The target was an EthD domain-containing protein from Neoarthrinium moseri. The site combined helical surface with a few strand residues and nearby loops, and the binder was a 78-residue minibinder with three helices and a C-terminal tail.

Target sequence: MSKLERVLRLAGTYRRSENLSEKQFYEYISGRHGVECAKIHAKYGVLKYQMAFNTASMRALADSMRISYRMDDHDVEIEYYFKDAAALVALSADKDFQALHIECLPYVQINKSTATMTWIEVYVDNGELVNISSEGKSLQPSFEEQSSVEPALPVANYHDDAGNA

Starting binder: MFSEREKKSIREFIKSAEDELDELIEEYIEKGDDNSKENIKYVKKFKDLVKEYKEGKTDIDDVLKGFLKVFEKRILIL

Predicted structure:
Amino acid sequence: MSKLERVLRLAGTYRRSENLSEKQFYEYISGRHGVECAKIHAKYGVLKYQMAFNTASMRALADSMRISYRMDDHDVEIEYYFKDAAALVALSADKDFQALHIECLPYVQINKSTATMTWIEVYVDNGELVNISSEGKSLQPSFEEQSSVEPALPVANYHDDAGNA
Amino acid sequence: MFSEREKKSIREFIKSAEDELDELIEEYIEKGDDNSKENIKYVKKFKDLVKEYKEGKTDIDDVLKGFLKVFEKRILIL
Repeated sequence: MSKLERVLRLAGTYRRSENLSEKQFYEYISGRHGVECAKIHAKYGVLKYQMAFNTASMRALADSMRISYRMDDHDVEIEYYFKDAAALVALSADKDFQALHIECLPYVQINKSTATMTWIEVYVDNGELVNISSEGKSLQPSFEEQSSVEPALPVANYHDDAGNA
Repeated sequence: MFSEREKKSIREFIKSAEDELDELIEEYIEKGDDNSKENIKYVKKFKDLVKEYKEGKTDIDDVLKGFLKVFEKRILIL
């Protein structure tokens, strides 16, 4: 028993601003934004923080392999992994993180950004099967357990104020 | 209180922000759930701040304060 630990994933996809080349976008997001944000994320116990750049060369590679699904056209996917949502609340209130978010605004098209929040289920970890019984059955939570989550966030703070700015 | 880097970034953003904010509002209207309806209110307030700034009624510090107030209790990602 024991090792099924719940991990939250927050992920976003982003399109670069139209006035930027792929190279300009990469140099800022990878070279500065990611580095500076990672330092802050480490302070708040973010388990993983990673970026996946969907470059023209990556799209060309996928085309050459004849991937059968429609390929997404965002420029980067950015992922955070947390043990609990409280770390995310604290991170979002950090003034240095807020300043980096403001700094980033001219680089992305906010109207083309997406976000997902999910619990993570792991089946293979570092090449080894995990969370599967010796009889080949899932050890992941039931759907009721998986979907029955009380948020650690102070949910009332966003809607109780009726949107006052 | 705001750095010159923050001011430079927000100035650059608001040059074209109105179209992006309008498209965002359209997406929220189409989705139509309660959270999206609430988000429309925040985005419209920010649009008003940008408009007032462009009309000379406010300064860039006011825009930055307004931006953060809209998002002060929201999760930031990027």

All structures and changes in binding described here were computed, and none was measured.

At the start, the binder's first and third helices lay against the target's helical stretch around I102, L105 and P106, with the first continuing to the target's loop at N111. The binder's tail reached toward target residues L10, Y14 and Y80. Each mutant was made from, and compared with, the best design up to that point, called the current lead.

The mutant R5Y/E6W/L21M/I77W came out far behind in the prediction. Binder R5 had formed a salt bridge with the target's E103, while E6 had rested against target A99 and I102, and I77 against target L10. Binder L21 had only grazed the target. The mutant could not be placed reliably, so its contacts were unknown. Large aromatic rings may have crowded the interface, but no single replacement could be blamed.

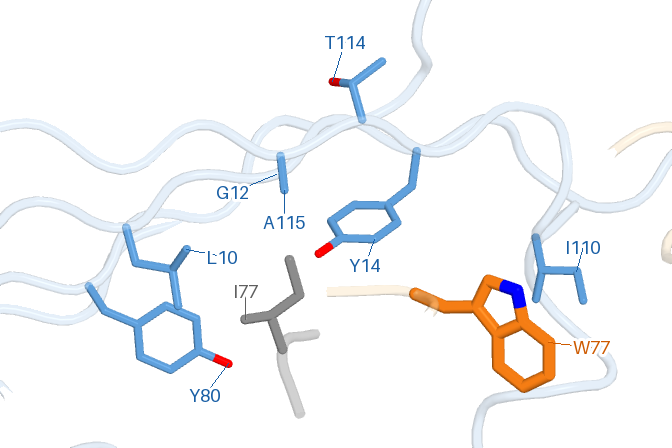
I77W laid onto the earlier design's pose near target L10, Y14 and Y80, with the old side chain gray, the new one orange and target residues blue. Throughout, dashed lines are the polar contacts of just the one model drawn; a bond that most other predictions lack is treated as absent in the text.

With R5K/L21R/L68F, the modelled interface deteriorated sharply. Lysine kept the charge at binder position 5, arginine added one at the formerly hydrophobic position 21, and phenylalanine enlarged a side chain that had touched the target's I102. Again no dependable binding arrangement emerged to explain the result.

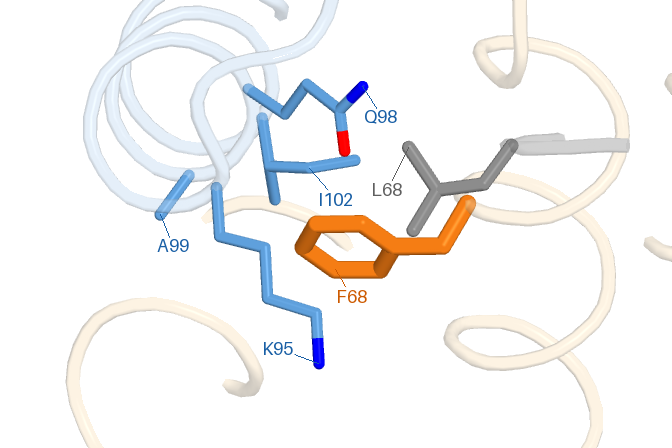
L68F beside target K95, Q98, A99 and I102.

Y42F/K45T/L64M was predicted to weaken binding. Binder positions 42 and 45, on the second helix, made no lasting contact with the target before or after. L64, on the third helix, had sat against the target's I102, whereas methionine only brushed it, and binder E6 lost its contact there too. Poorer coverage of this hydrophobic side chain was a plausible cause.

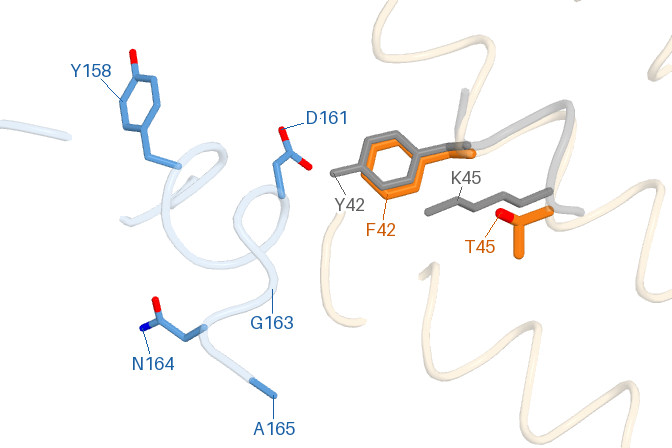
Y42F and K45T with target Y158, D161 and A165.

R5Y/S9I/K45S came out behind in the prediction. Binder Y5 touched the target's E103 but could not form arginine's salt bridge. I9 met target I102 and P106, giving up serine's hydrogen bond to the E103 backbone, and S45 stayed clear. The whole binder shifted, gaining hydrogen bonds to target Q98 and H101 while its tail lost contact with target V89 and a hydrogen bond to S92. Extra bulk on the first helix may have forced the move.

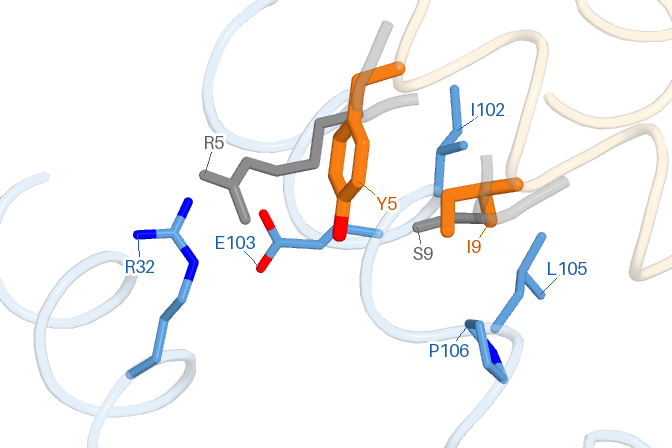
S9I and R5Y near target R32, I102, E103 and P106.

The single replacement L68Y was predicted to strengthen binding greatly. Leucine on the binder's third helix had reached only the target's I102. Tyrosine kept that contact and extended to target Q98, which binder F71 now also met. A broad ring with a polar tip probably suited a surface where a hydrophobic side chain adjoined an amide. This mutant became the current lead.

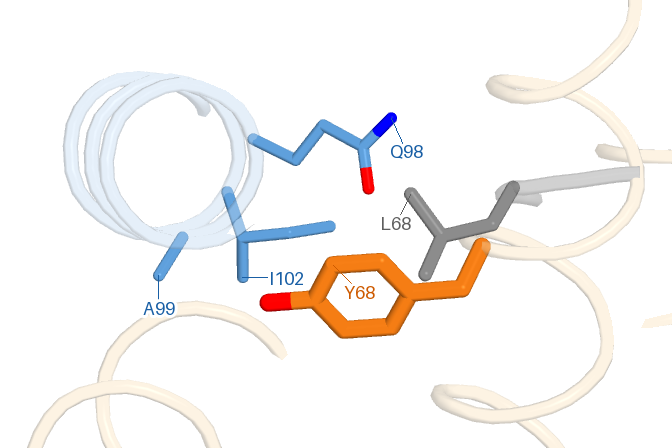
L68Y against target Q98, A99 and I102.

E12K/E38Q/Y68F fell far behind in the prediction. Binder K12 still touched the target's P106, Q38 moved closer to target Y158, and F68 retained tyrosine's contacts with target Q98 and I102. The losses were on the binder's first helix: E6 left target I102, and S9 and E20 lost hydrogen bonds to the target backbone. Either the missing hydroxyl or the charge reversal might have mattered, but the contacts did not settle which.

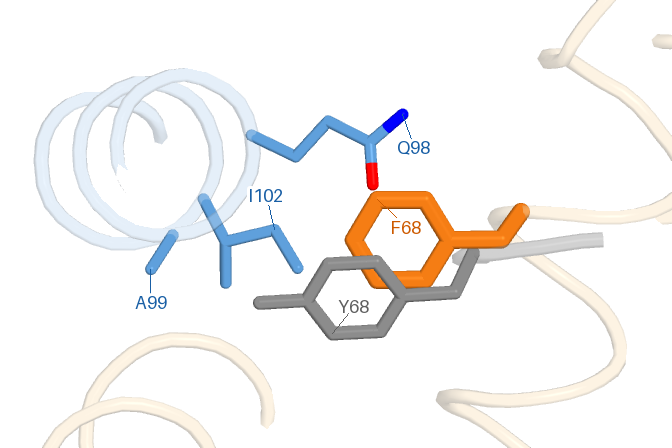
Y68F beside target Q98, A99 and I102.

T58S left predicted binding essentially unchanged. Neither side chain engaged the target from this binder loop, so removing a methyl group had little to disturb. The current lead was retained.

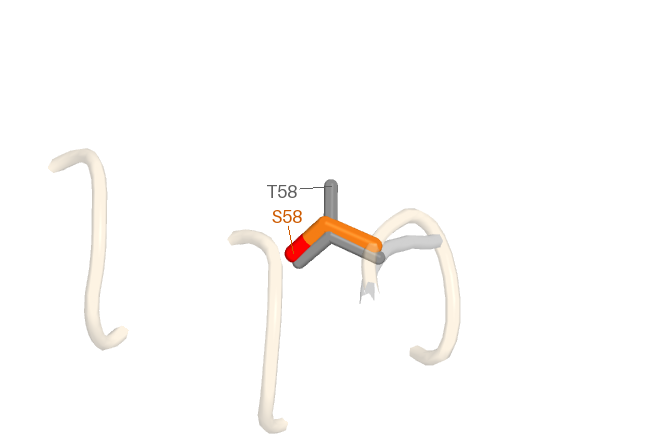
T58S, with no target residue close enough to be drawn.

For I10E/F13L/L24E/Y68V, the modelled interface deteriorated severely. Binder I10 had contacted the target's I102, F13 had spanned target L105, P106 and I110, and L24 had leaned on target N111. The mutant put charges at two hydrophobic positions and shrank both F13 and Y68. Lost nonpolar surface was a reasonable suspect, although the complex was too uncertain to show new contacts.

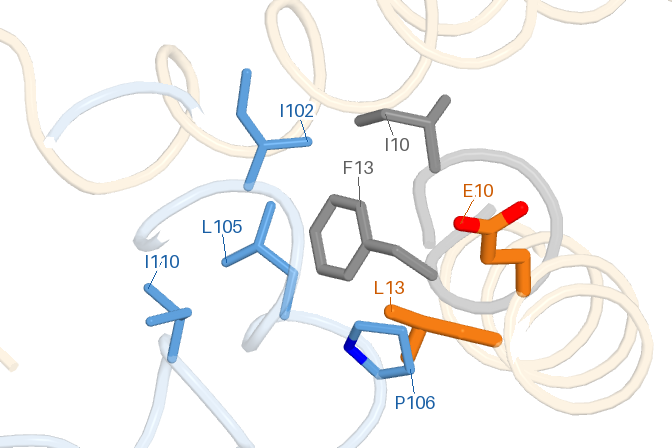
F13L and I10E near target I102, L105, P106 and I110.

E38M/K45I/F71Y came out ahead in the prediction. On the binder's third helix, Y71 preserved phenylalanine's contacts with target Q98, H101 and I102 and added a hydrogen bond to H101. On the second helix, M38 lost a marginal contact with target Y158, while I45 reached target A165. The new hydrogen bond was an attractive explanation, though F71Y was never tested alone. All three replacements passed into the current lead.

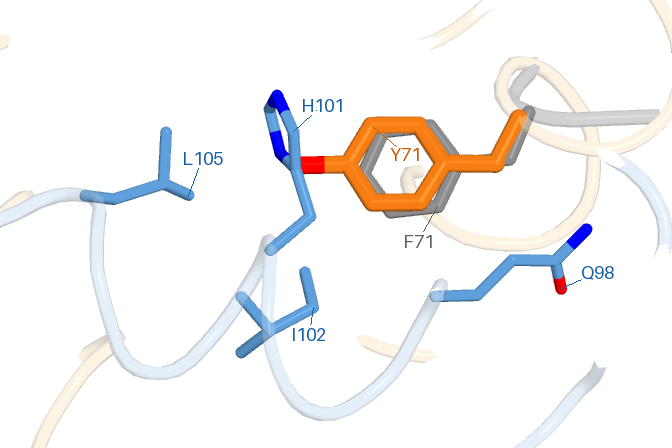
F71Y with target Q98, H101, I102 and L105.

Y42H/Y68T/L76F was predicted to weaken binding. Binder H42 lost the hydrogen bond that Y42 had been making to the backbone of target D161. Y68 had covered target Q98, A99 and I102, but the short threonine merely skimmed K95 and Q98. In the binder's tail, F76 kept target H101 while losing F97, Q98 and the backbone hydrogen bond to S92. New contacts from binder I75 and I77 apparently did not compensate.

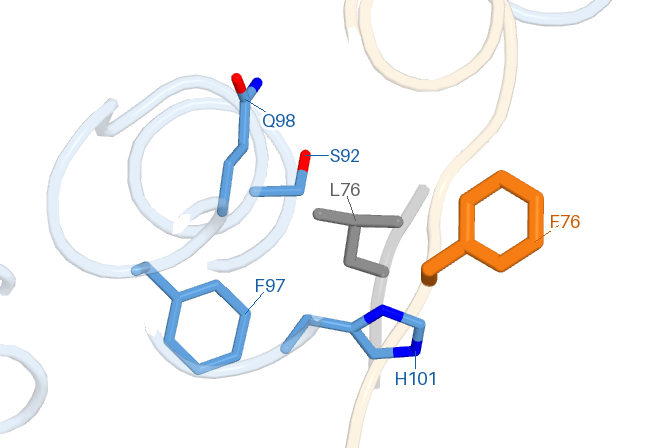
L76F among target S92, F97, Q98 and H101.

With I10M/E12L/E23D/F46Q, the modelled interface improved. Binder M10 rested more fully on the target's I102 than isoleucine had. L12 offered target P106 a nonpolar partner in place of glutamate, and binder F13 also settled against that proline. D23 kept the hydrogen bond to target N111, and position 46 remained outside the interface. Better hydrophobic packing along the first helix could explain the gain, though the contributions were not separated. All four replacements joined the current lead.

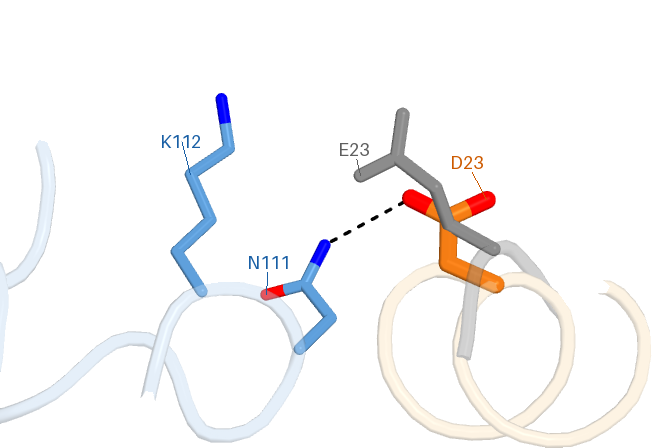
E23D beside target N111 and K112.

S9A/D19K/E27S came out level in the prediction and was not adopted. Binder A9 stayed against the target's E103 and P106 without serine's hydrogen bond. Position 19 remained out of contact, and S27 gave up only a glancing approach to target N111.

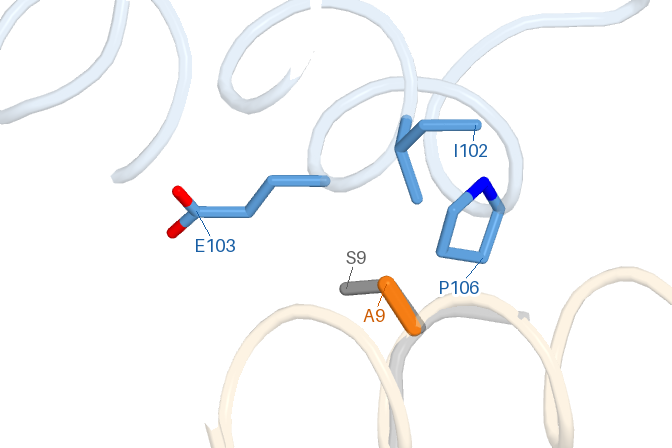
S9A near target I102, E103 and P106.

On its own, S9A also made no appreciable difference to predicted binding. Alanine again preserved the contacts with target E103 and P106, suggesting that a small side chain mattered more here than the hydrogen bond. The current lead kept serine.

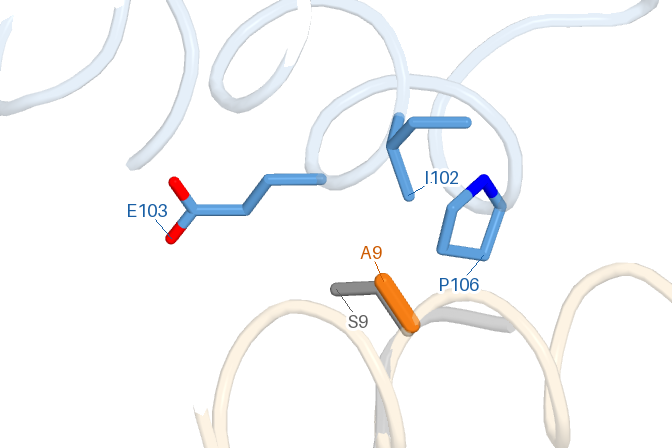
The lone S9A replacement with target I102, E103 and P106.

The modelled interface deteriorated with Y68E/E72L/I75F/L76V. Binder E68 made only faint contact with target K95 and Q98, abandoning A99 and I102, while position 72 stayed peripheral. F75 added target L10 and S92 to its neighbours, but the shorter V76 no longer reached target Q98. Binder L64 also left target I102, and Y71 left Q98. The third helix's loosened hold probably outweighed anything gained by the larger ring in the tail.

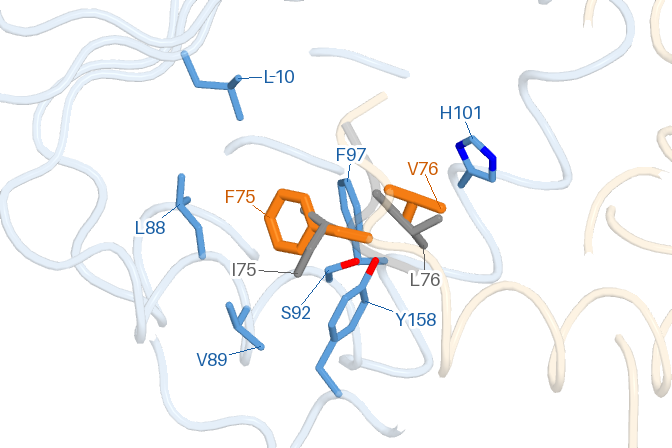
I75F and L76V among target L10, L88, V89, S92, F97 and H101.

S9A/E30K/K31R neither strengthened nor weakened predicted binding noticeably. Binder A9 behaved as before, and positions 30 and 31 stayed away from the target, so even a charge reversal seemed to be tolerated. None of these replacements was kept.

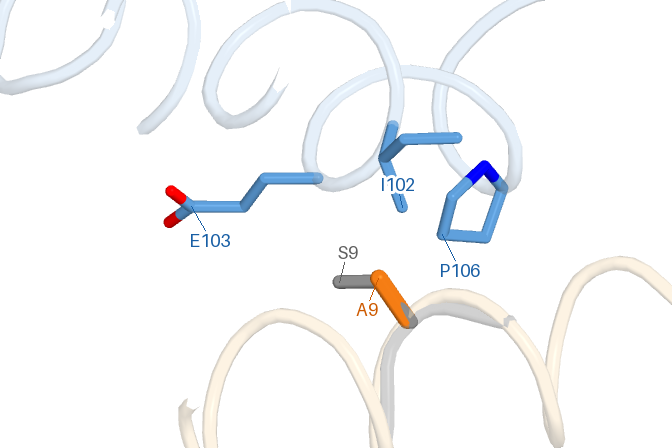
S9A alongside target I102, E103 and P106.

R5L/D23P/E72Q came out behind in the prediction. Binder L5 touched the target's E103 and removed arginine's like-charge pairing with target R32, while Q72 remained at the margin. P23 still met target N111 but lost aspartate's hydrogen bond, and proline may also have distorted the first helix. Along that helix, F13 lost target P106, S9 lost its hydrogen bond, and E20 traded packing against target N111 for a hydrogen bond to its backbone.

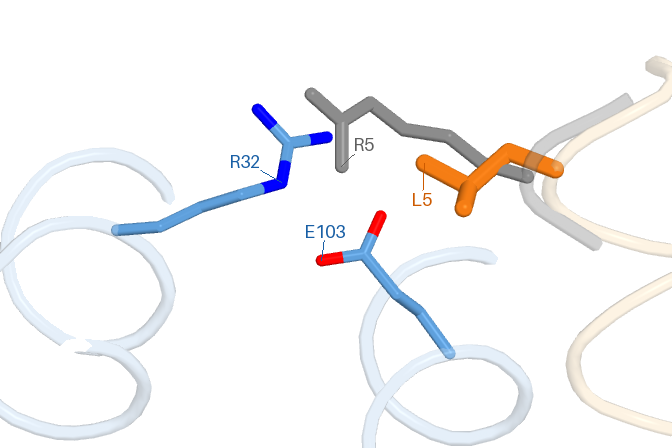
R5L near target R32 and E103.

D19K was about neutral for predicted binding. The binder's aspartate had made no persistent contact, and lysine only just reached the target's N111, probably too lightly to matter. The current lead stayed as it was.

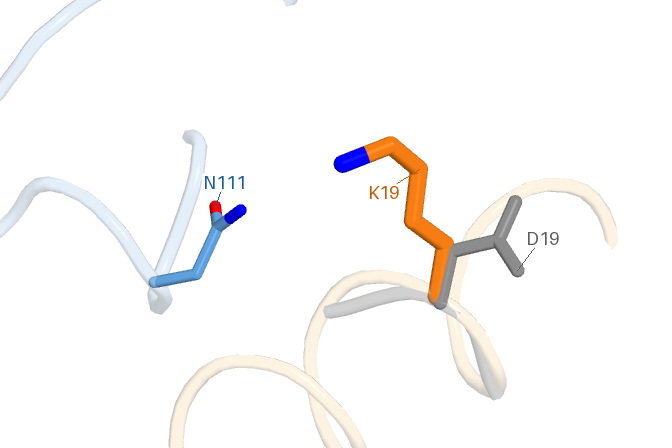
D19K near target N111.

S9A/D19K/E20Q/I40V was likewise even with the current lead in the prediction. Binder Q20 reproduced glutamate's contacts with target Q109, I110 and N111, including the hydrogen bond to the I110 backbone, so the charge appeared unnecessary. A9 kept its packing, and K19 and V40 lay off the interface. A new contact between binder K41 and target D161 brought no evident benefit, and the mutant was not adopted.

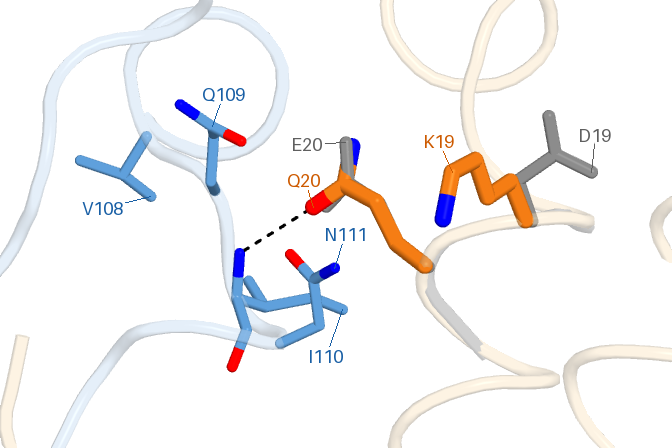
E20Q and D19K beside target V108, Q109, I110 and N111.

The best design overall was therefore the one reached with I10M/E12L/E23D/F46Q, which also carried L68Y and E38M/K45I/F71Y. It came out far ahead of the start in the prediction, with a confidently modelled interface.

Final binder: MFSEREKKSMRLFIKSAEDELDDLIEEYIEKGDDNSKMNIKYVKIQKDLVKEYKEGKTDIDDVLKGFYKVYEKRILIL

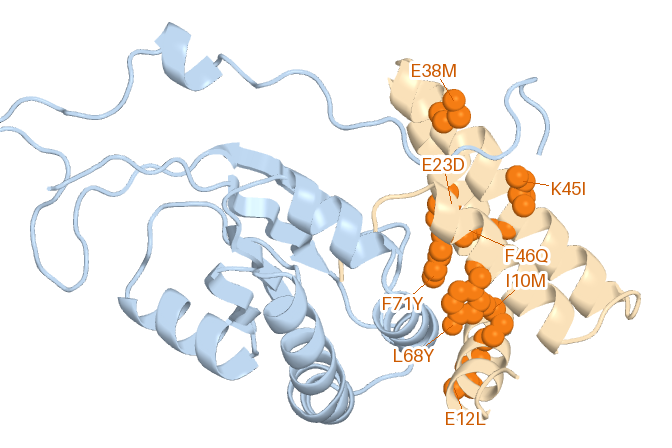
The final complex, with the target pale blue, the binder pale orange and side chains that differ from the start shown as orange spheres.

The predictions favored a binder that surrounded the target's I102 with hydrophobic and aromatic side chains, here M10, L64, F67, Y68 and Y71. The firmest evidence was for tyrosine at binder position 68, covering target Q98, A99 and I102. Every mutant that removed it fell behind, although each carried other replacements too. Tyrosine at position 71, hydrogen-bonded to target H101, and nonpolar L12 and F13 over target P106 were also part of the favored design, with less direct support.

At the target's Q109 to N111 loop, the predictions favored hydrogen-bonding side chains: glutamate or glutamine at binder position 20, and aspartate or glutamate at 23. Position 9 accepted serine or alanine. In the tail, binder I75, L76 and I77 supplied aliphatic packing, while L78, never varied, lay against target Y14, H101, C104 and V108 and made backbone hydrogen bonds to H33 and Y80.

The changes to avoid, on the evidence of combined mutants, were bulk at binder positions 5, 6 and 9, charges at hydrophobic positions 10 and 24, proline at 23, and resizing L76. No mutant that replaced binder R5 came out ahead, despite its nearness to the target's R32. Replacements at binder positions 19, 27, 30, 31, 40 and 58 offered little predicted gain or loss.